# Reading a binder interface one mutant at a time

The target is the DUF4878 domain-containing protein from a Sphingobacteriales bacterium.

Target sequence: MKYLIPLLFIAAFFSCNENAYVKSKDPVDAAREFIRASLDGDFKKAKLYLARDDNNQNFYKLYIDKYDKLSSIEKDGFKKSSIIVNKVENINDSTIIVNYANSFKNKNFELKVYTEKGECWVDFYYGITGNLNIE

Starting sequence of the binder, a minibinder of 67 residues: EEEEDDEDFLEALLKQALKILEKIKKKLIKRAGGSSSSSSEEKINRKFSKIAKKALERIKEFKEAFE

Every structure and every effect on binding described here is a plausible estimate from a computer model; none was measured in a laboratory.

## Gln16Arg, Ile20Met and Arg31Lys

The first mutant carried three mutations in the binder's helix 1: Gln16Arg, Ile20Met and Arg31Lys. Its predicted affinity decreased, so the parent sequence stayed as it was. In the parent sequence, Gln16 lay against target Asn58, Phe59 and Leu62, while Ile20 sat among target Phe59, Tyr125 and Leu132. Arg31, near the helix end, touched target Ile134 and hydrogen-bonded through its side chain to the backbone of target Glu135. The model could not place the mutant reliably, so no new contacts can be described. One possible reason is that Gln16Arg set a full charge beside largely nonpolar neighbors, but the three mutations were not separated.

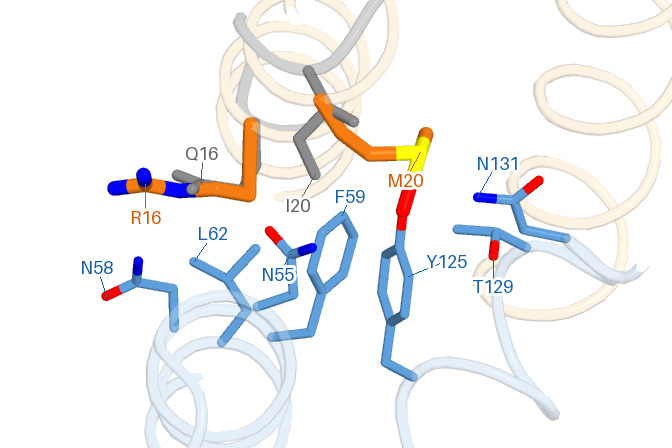
Close-up of Ile20Met and Gln16Arg, with the old side chains gray, the new ones orange and the target's residues, including Phe59, Leu62 and Tyr125, blue. Each close-up shows one of several predicted models, with close polar atoms joined by dashes; some don't hold up in repeat predictions, and the text doesn't count them.

## Asp6Asn and Leu28Lys

Asp6Asn and Leu28Lys, near opposite ends of helix 1, were tested together. Predicted affinity increased, and both mutations passed into the new parent sequence. Asp6 had formed a salt bridge with target Lys66; Asn6 kept a hydrogen bond to the same lysine. Leu28 had rested on target Ile134, whereas Lys28 had no steady partner. Elsewhere, binder Ile51 in helix 2 gained contacts with target Leu132 and Ile134, while Arg31 lost its contacts with target Ile134 and Glu135. The new Ile51 contacts may have offset those losses, although the contacts do not show which mutation helped.

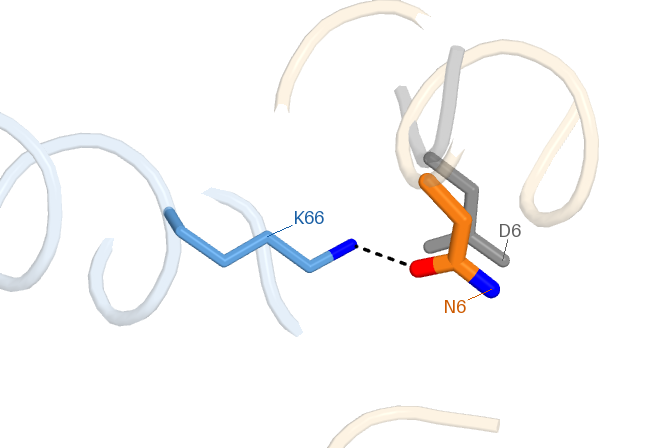
Close-up of Asp6Asn beside target Lys66.

## Ile24Leu and Phe66Tyr

The next mutant paired Ile24Leu in helix 1 with Phe66Tyr near the end of helix 2. Predicted affinity decreased greatly, and neither mutation was kept. Ile24 had touched target Ile134. Phe66 had filled a mostly greasy site formed by target Tyr63, Lys66, Leu70 and Phe78. No dependable pose was available for the mutant. Tyrosine keeps the aromatic ring but adds a polar hydroxyl, which may have suited that site poorly. Ile24Leu alters only the shape of a hydrophobic side chain, yet its share of the loss remains unknown.

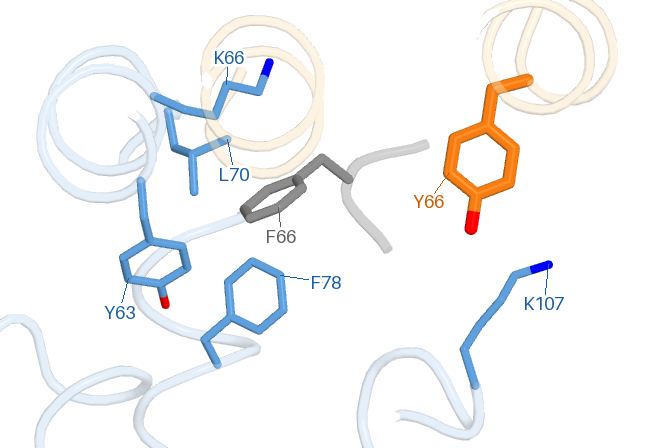
Close-up of Phe66Tyr, with the variant laid onto the earlier design's pose near target Tyr63, Lys66, Leu70 and Phe78.

## Ile20Leu and Leu21Tyr

Here two neighbors in the middle of helix 1 changed at once: Ile20Leu and Leu21Tyr. The result was a large decrease in predicted affinity, and the parent sequence was retained. Ile20 had been in contact with target Asn55, Phe59, Tyr125 and Leu132, and Leu21 had also touched target Leu132. The mutant's own contacts could not be modelled with confidence. Leu21Tyr was the larger chemical change, bringing bulk and a polar hydroxyl to a small hydrophobic contact, and may have been harmful for that reason. The pair was not split, so this remains a suspicion.

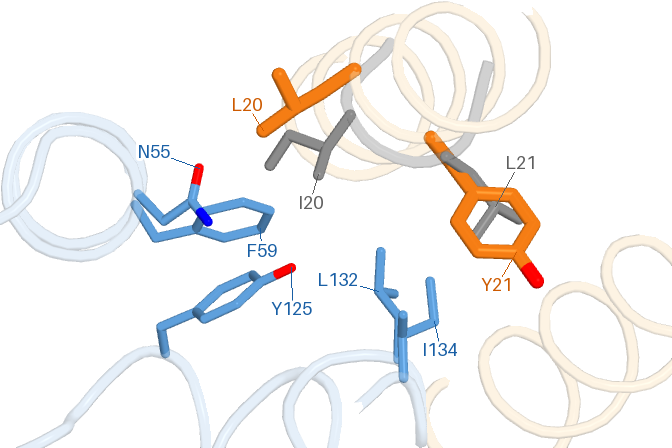
Close-up of Ile20Leu and Leu21Tyr, with the variant laid onto the earlier design's pose near target Phe59, Tyr125 and Leu132.

## Phe9Trp and Leu13Trp

Two tryptophans entered helix 1 through Phe9Trp and Leu13Trp. Predicted affinity decreased greatly, leaving the parent sequence unchanged. Phe9 had covered target Leu62 and Lys66, and Leu13 had nestled against target Phe59, Leu62 and Ile128. The model offered no reliable view of either tryptophan at the interface. Both replacements are hydrophobic, so lost greasiness is an unlikely explanation. Excess size is a more natural one, particularly at position 13, where the side chain grew most.

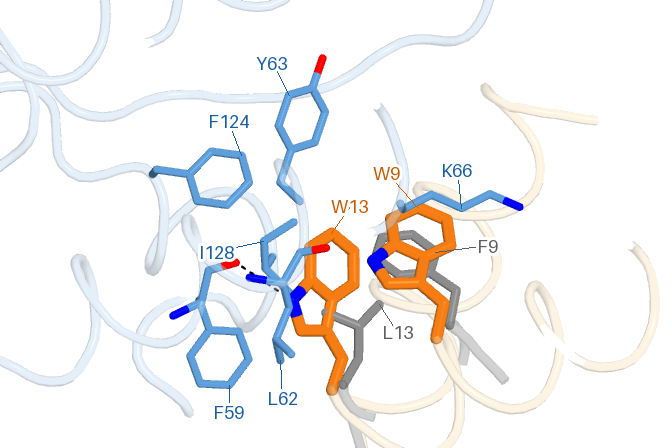
Close-up of Phe9Trp and Leu13Trp near target Phe59, Leu62, Lys66 and Ile128.

## Ala65Gln

This mutant had a single mutation, Ala65Gln, near the end of helix 2. Predicted affinity increased, and Gln65 joined the parent sequence. Because nothing else changed, the gain can be assigned to this mutation. Both Ala65 and Gln65 touched target Phe109, so the list of partners was the same before and after. The longer glutamine may simply have covered more of the phenylalanine than alanine's single methyl group could.

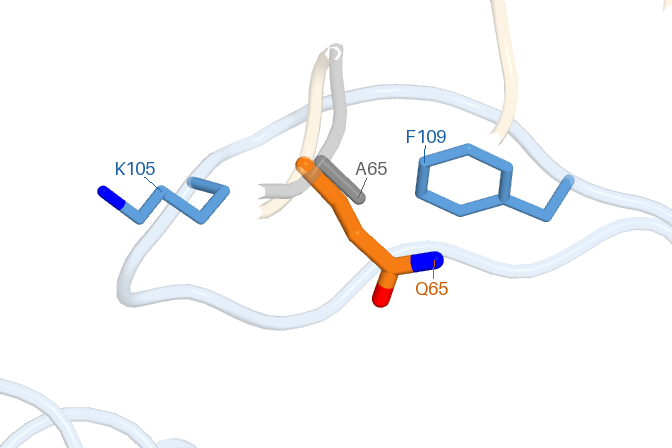
Close-up of Ala65Gln near target Lys105 and Phe109.

## Leu21Asn and Lys54Arg

Leu21Asn in helix 1 was combined with Lys54Arg in helix 2. This mutant's predicted affinity decreased greatly, and the parent sequence did not change. Leu21 had rested on target Leu132, while Lys54 had only a marginal approach to target Asn133. No trustworthy pose showed what replaced those contacts. Asparagine puts a polar group where a hydrophobic one had met target leucine, a plausible cause of the loss. Lys54Arg preserved the positive charge at the edge of the interface and looks the less likely culprit, though this mutant alone cannot prove it.

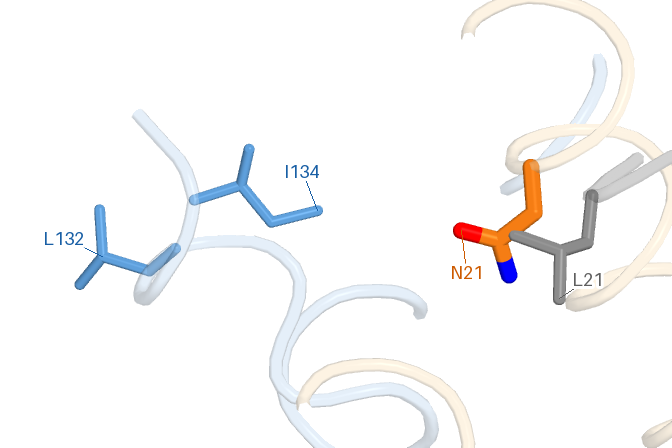
Close-up of Leu21Asn near target Leu132 and Ile134.

## Gln16Tyr, Leu21Met, Arg58Gln and Gln65Tyr

Four mutations were made together: Gln16Tyr and Leu21Met in helix 1, and Arg58Gln and Gln65Tyr in helix 2. Predicted affinity decreased greatly, and all four were dropped. Arg58 had been the busiest of these residues. It formed a salt bridge with target Glu110, its side chain hydrogen-bonded to the backbone of target Tyr126 and Gly127, and it lay along target Ile128, Thr129 and Gly130. Gln16 had touched target Phe59, Leu21 target Leu132, and Gln65 target Phe109. The mutant's interface was not resolved. Glutamine has no charge with which to pair with Glu110, which may explain part of the loss, but the other three mutations could also have contributed.

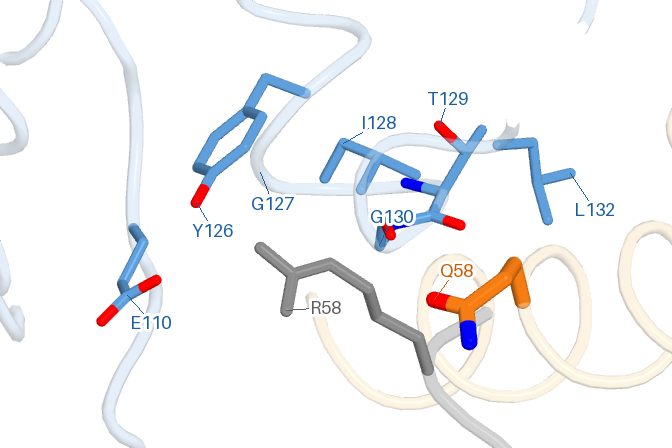
Close-up of Arg58Gln near target Glu110, Tyr126, Gly127 and Thr129.

## Ile20Val, Ser36Gly, Ile51Leu and Glu64Arg

This mutant spread its mutations widely: Ile20Val in helix 1, Ser36Gly in the loop, and Ile51Leu and Glu64Arg in helix 2. Predicted affinity was essentially unchanged, so the parent sequence was kept. Val20 retained target Leu132 but lost Phe59 and Tyr125. Leu51 held target Leu132 and Ile134 and added Asn133. Glu64 had formed a salt bridge with target Lys107; Arg64 made only slight contact there, as might be expected when two positive charges meet. Position 36 had no steady target contact with either residue. Gains and losses may have balanced, and small individual effects could be hidden in the total.

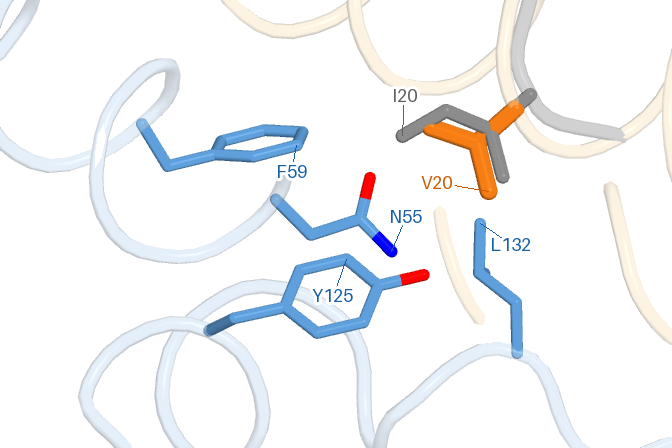
Close-up of Ile20Val near target Asn55, Phe59, Tyr125 and Leu132.

## Glu61Lys

Glu61Lys, in helix 2, was tested alone. It left predicted affinity about the same and was not carried forward. Glu61 had been at the fringe of target Phe109, and Lys61 occupied the same marginal place. The mutation reversed the side chain's charge, but with no firm partner for either residue, there was little interaction to gain or lose.

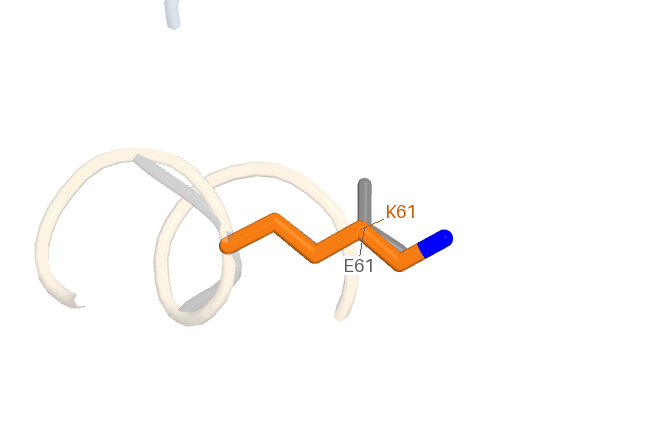
Close-up of Glu61Lys, with no target residue close enough to be drawn.

## Leu13Met, Gln16Glu and Ile24Met

Three helix 1 mutations came together: Leu13Met, Gln16Glu and Ile24Met. Predicted affinity increased, and all three entered the parent sequence. Met13 kept Leu13's contacts with target Phe59, Leu62 and Ile128. Glu16 stayed on target Phe59 and gained a hydrogen bond to target Asn58. At position 24, contact moved from target Ile134 to Leu132. The new polar contact at Asn58 may have helped, while the two methionines preserved hydrophobic character. The improvement belongs to the group, since no single mutation was isolated.

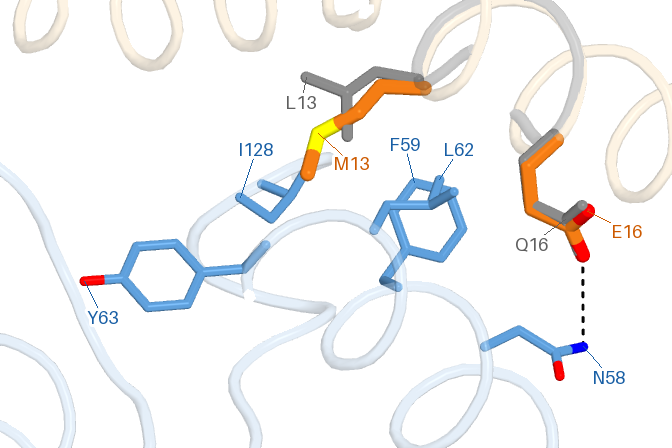
Close-up of Leu13Met and Gln16Glu near target Asn58, Phe59, Leu62 and Ile128.

## Ile20Thr

A single mutation, Ile20Thr, returned to the middle of helix 1. Predicted affinity decreased, and the parent sequence kept isoleucine. Ile20 had touched target Asn55, Phe59, Tyr125 and Leu132. Thr20 gained a hydrogen bond to Asn55 and still met Leu132, but lost both aromatic neighbors, Phe59 and Tyr125. The likely lesson is that one polar contact did not repay the lost hydrophobic cover. The mutation stood alone, so the decrease can be assigned to it.

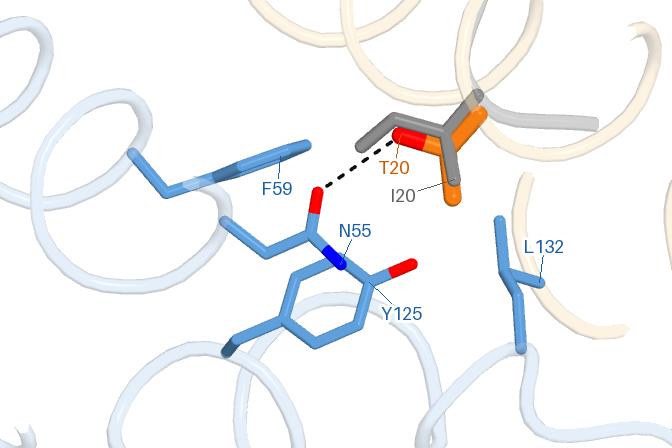
Close-up of Ile20Thr near target Asn55, Phe59, Tyr125 and Leu132.

## Asn6Gln, Ala12Glu, Phe62Tyr and Glu67Asp

This mutant combined Asn6Gln and Ala12Glu in helix 1 with Phe62Tyr in helix 2 and Glu67Asp at the chain's end. Predicted affinity decreased greatly, and the parent sequence remained in place. Asn6 had hydrogen-bonded to target Lys66, and Ala12 had touched target Leu62. Phe62 had been surrounded by target Tyr63, Phe109, Phe124 and Ile128, while Glu67's backbone had hydrogen-bonded to target Lys105. The new arrangement could not be modelled reliably. Ala12Glu placed a charge opposite a leucine, one plausible source of trouble, but the mutations cannot be ranked from this result.

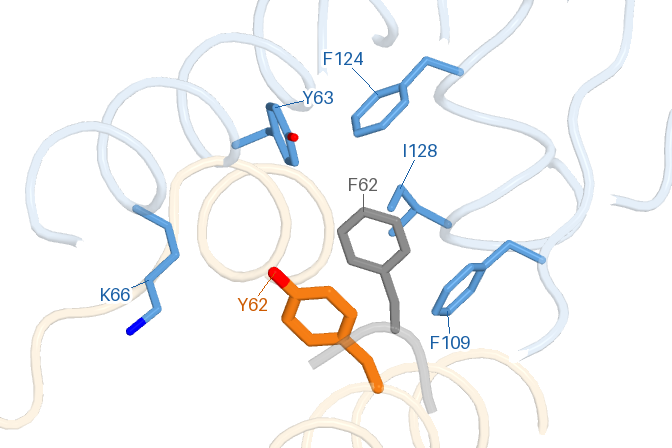
Close-up of Phe62Tyr, with the variant laid onto the earlier design's pose near target Tyr63, Phe109, Phe124 and Ile128.

## Met24Trp, Ile51Met, Glu61Lys and Gln65Phe

Met24Trp in helix 1 joined Ile51Met, Glu61Lys and Gln65Phe in helix 2. Predicted affinity increased, and all four mutations became part of the parent sequence. Phe65 reached target Leu39, Tyr63, Phe78 and Phe109, where Gln65 had touched only Phe109. Trp24 moved its contact from target Leu132 to Ile134, and Met51 kept Ile134 but lost Leu132. The side chain of Lys61 now hydrogen-bonded to the backbone of target Asn108. The broader hydrophobic contact of Phe65 is an attractive explanation, but the gain was shared by four mutations.

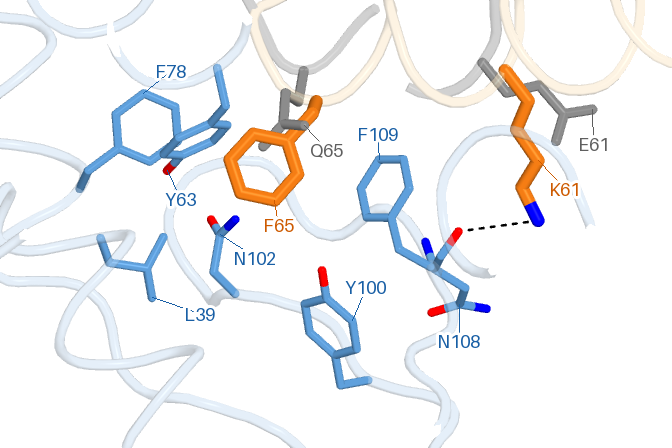
Close-up of Gln65Phe and Glu61Lys near target Leu39, Tyr63, Phe78, Asn108 and Phe109.

## Lys54Arg

Lys54Arg, seen earlier beside Leu21Asn, was now tested alone. Predicted affinity hardly moved, and lysine stayed in the parent sequence. Both residues only skirted target Asn133, and both are positively charged, so a neutral result is easy to accept. It also strengthens the suspicion that Leu21Asn caused most of the earlier loss, although the surrounding sequence had changed in the meantime.

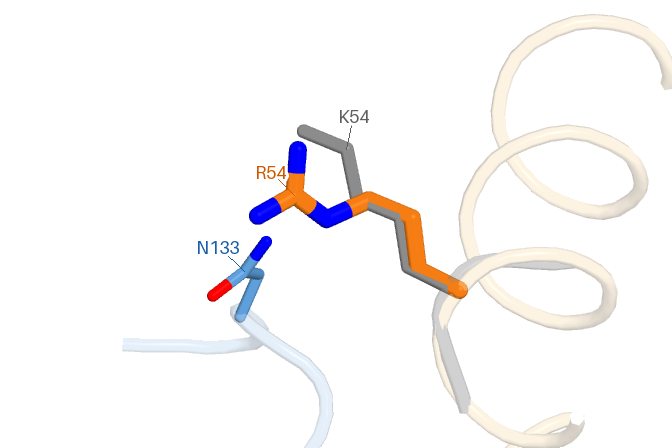
Close-up of Lys54Arg near target Asn133.

## Asp8Glu

Asp8Glu lengthened an acidic side chain near the start of helix 1. There was no clear change in predicted affinity, and the parent sequence kept aspartate. Asp8 had no steady partner on the target, whereas Glu8 formed a salt bridge with target Lys69. Opposite charges make that contact reasonable, yet it brought no visible benefit. The contacts alone do not explain why.

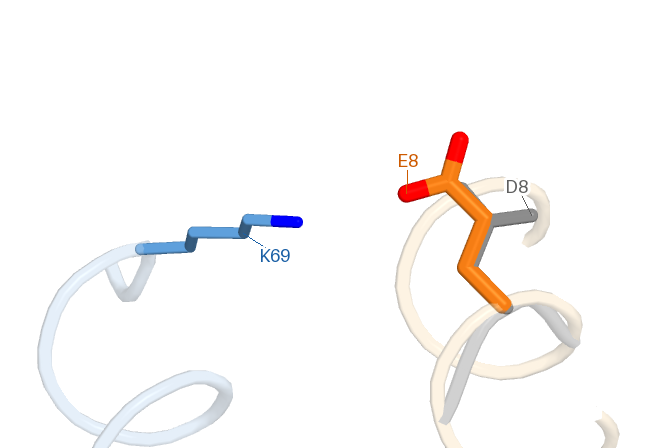
Close-up of Asp8Glu near target Lys69.

## Ala55Val and Glu64Arg

Ala55Val and Glu64Arg were made together in helix 2. Predicted affinity decreased, and the parent sequence was left alone. Val55 gained firmer contact with target Leu132 and added Thr129, while Arg64 lay against target Lys107, which Glu64 had barely reached. Elsewhere, binder Ala17 lost target Leu132 and Ile59 lost target Thr129. Placing arginine beside lysine brings like charges together, a possible penalty, but the valine may have contributed too.

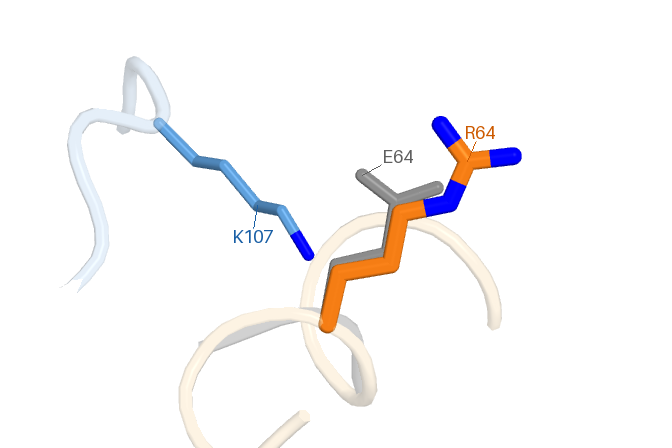
Close-up of Glu64Arg near target Lys107.

## The final sequence

The best design was the parent sequence produced by the mutant with Met24Trp, Ile51Met, Glu61Lys and Gln65Phe. Relative to the start, it carries Asp6Asn, Leu13Met, Gln16Glu, Ile24Trp, Leu28Lys, Ile51Met, Glu61Lys and Ala65Phe, and its predicted affinity increased greatly.

Final binder sequence: EEEEDNEDFLEAMLKEALKILEKWKKKKIKRAGGSSSSSSEEKINRKFSKMAKKALERIKKFKEFFE

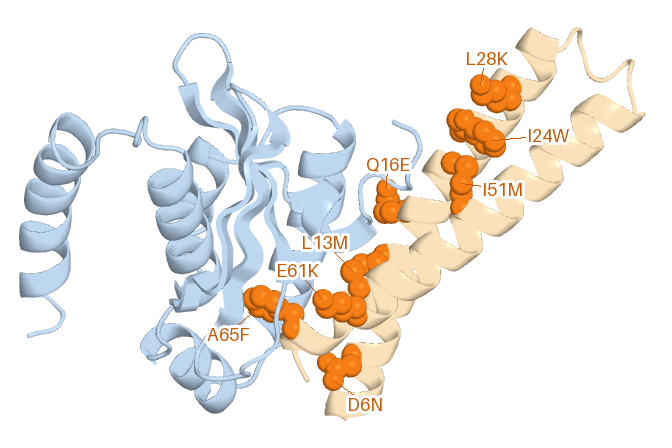
The whole final complex, with the target pale blue, the binder pale orange and the side chains that differ from the start shown as orange spheres.

## What this target wants from a binder

The predictions favor a hydrophobic stripe along binder helix 1. Position 20 is the clearest case: isoleucine meets target Asn55, Tyr125 and Leu132, and threonine alone lowered predicted affinity. Valine was tolerated within a neutral group. At position 21, leucine against target Leu132 is the safe choice, since every mutant that replaced it did much worse, though always alongside other mutations. Phe9 and a medium-sized hydrophobic residue at position 13 suit the area around target Phe59, Leu62 and Ile128; the paired tryptophans there are best avoided.

In helix 2, the predictions favor aromatic side chains at positions 62, 65 and 66, facing a target surface that includes Tyr63, Phe78 and Phe109. Position 65 gained from glutamine alone, then carried phenylalanine in a successful group. Tyrosine appeared only in unsuccessful groups at all three positions, which argues for caution rather than a firm rule.

Polar residues work best with a definite partner. Arg58 is worth keeping for its side-chain hydrogen bond to the backbone of target Tyr126, and Asn6 for its contact with target Lys66. Lys61 was neutral alone but found a backbone partner at target Asn108 in the final design. Arginine at position 64, facing target Lys107, offered no demonstrated advantage. Finally, an added contact is not a guaranteed gain: Glu8 formed a salt bridge without improving the prediction, and Thr20 gained a hydrogen bond while making it worse.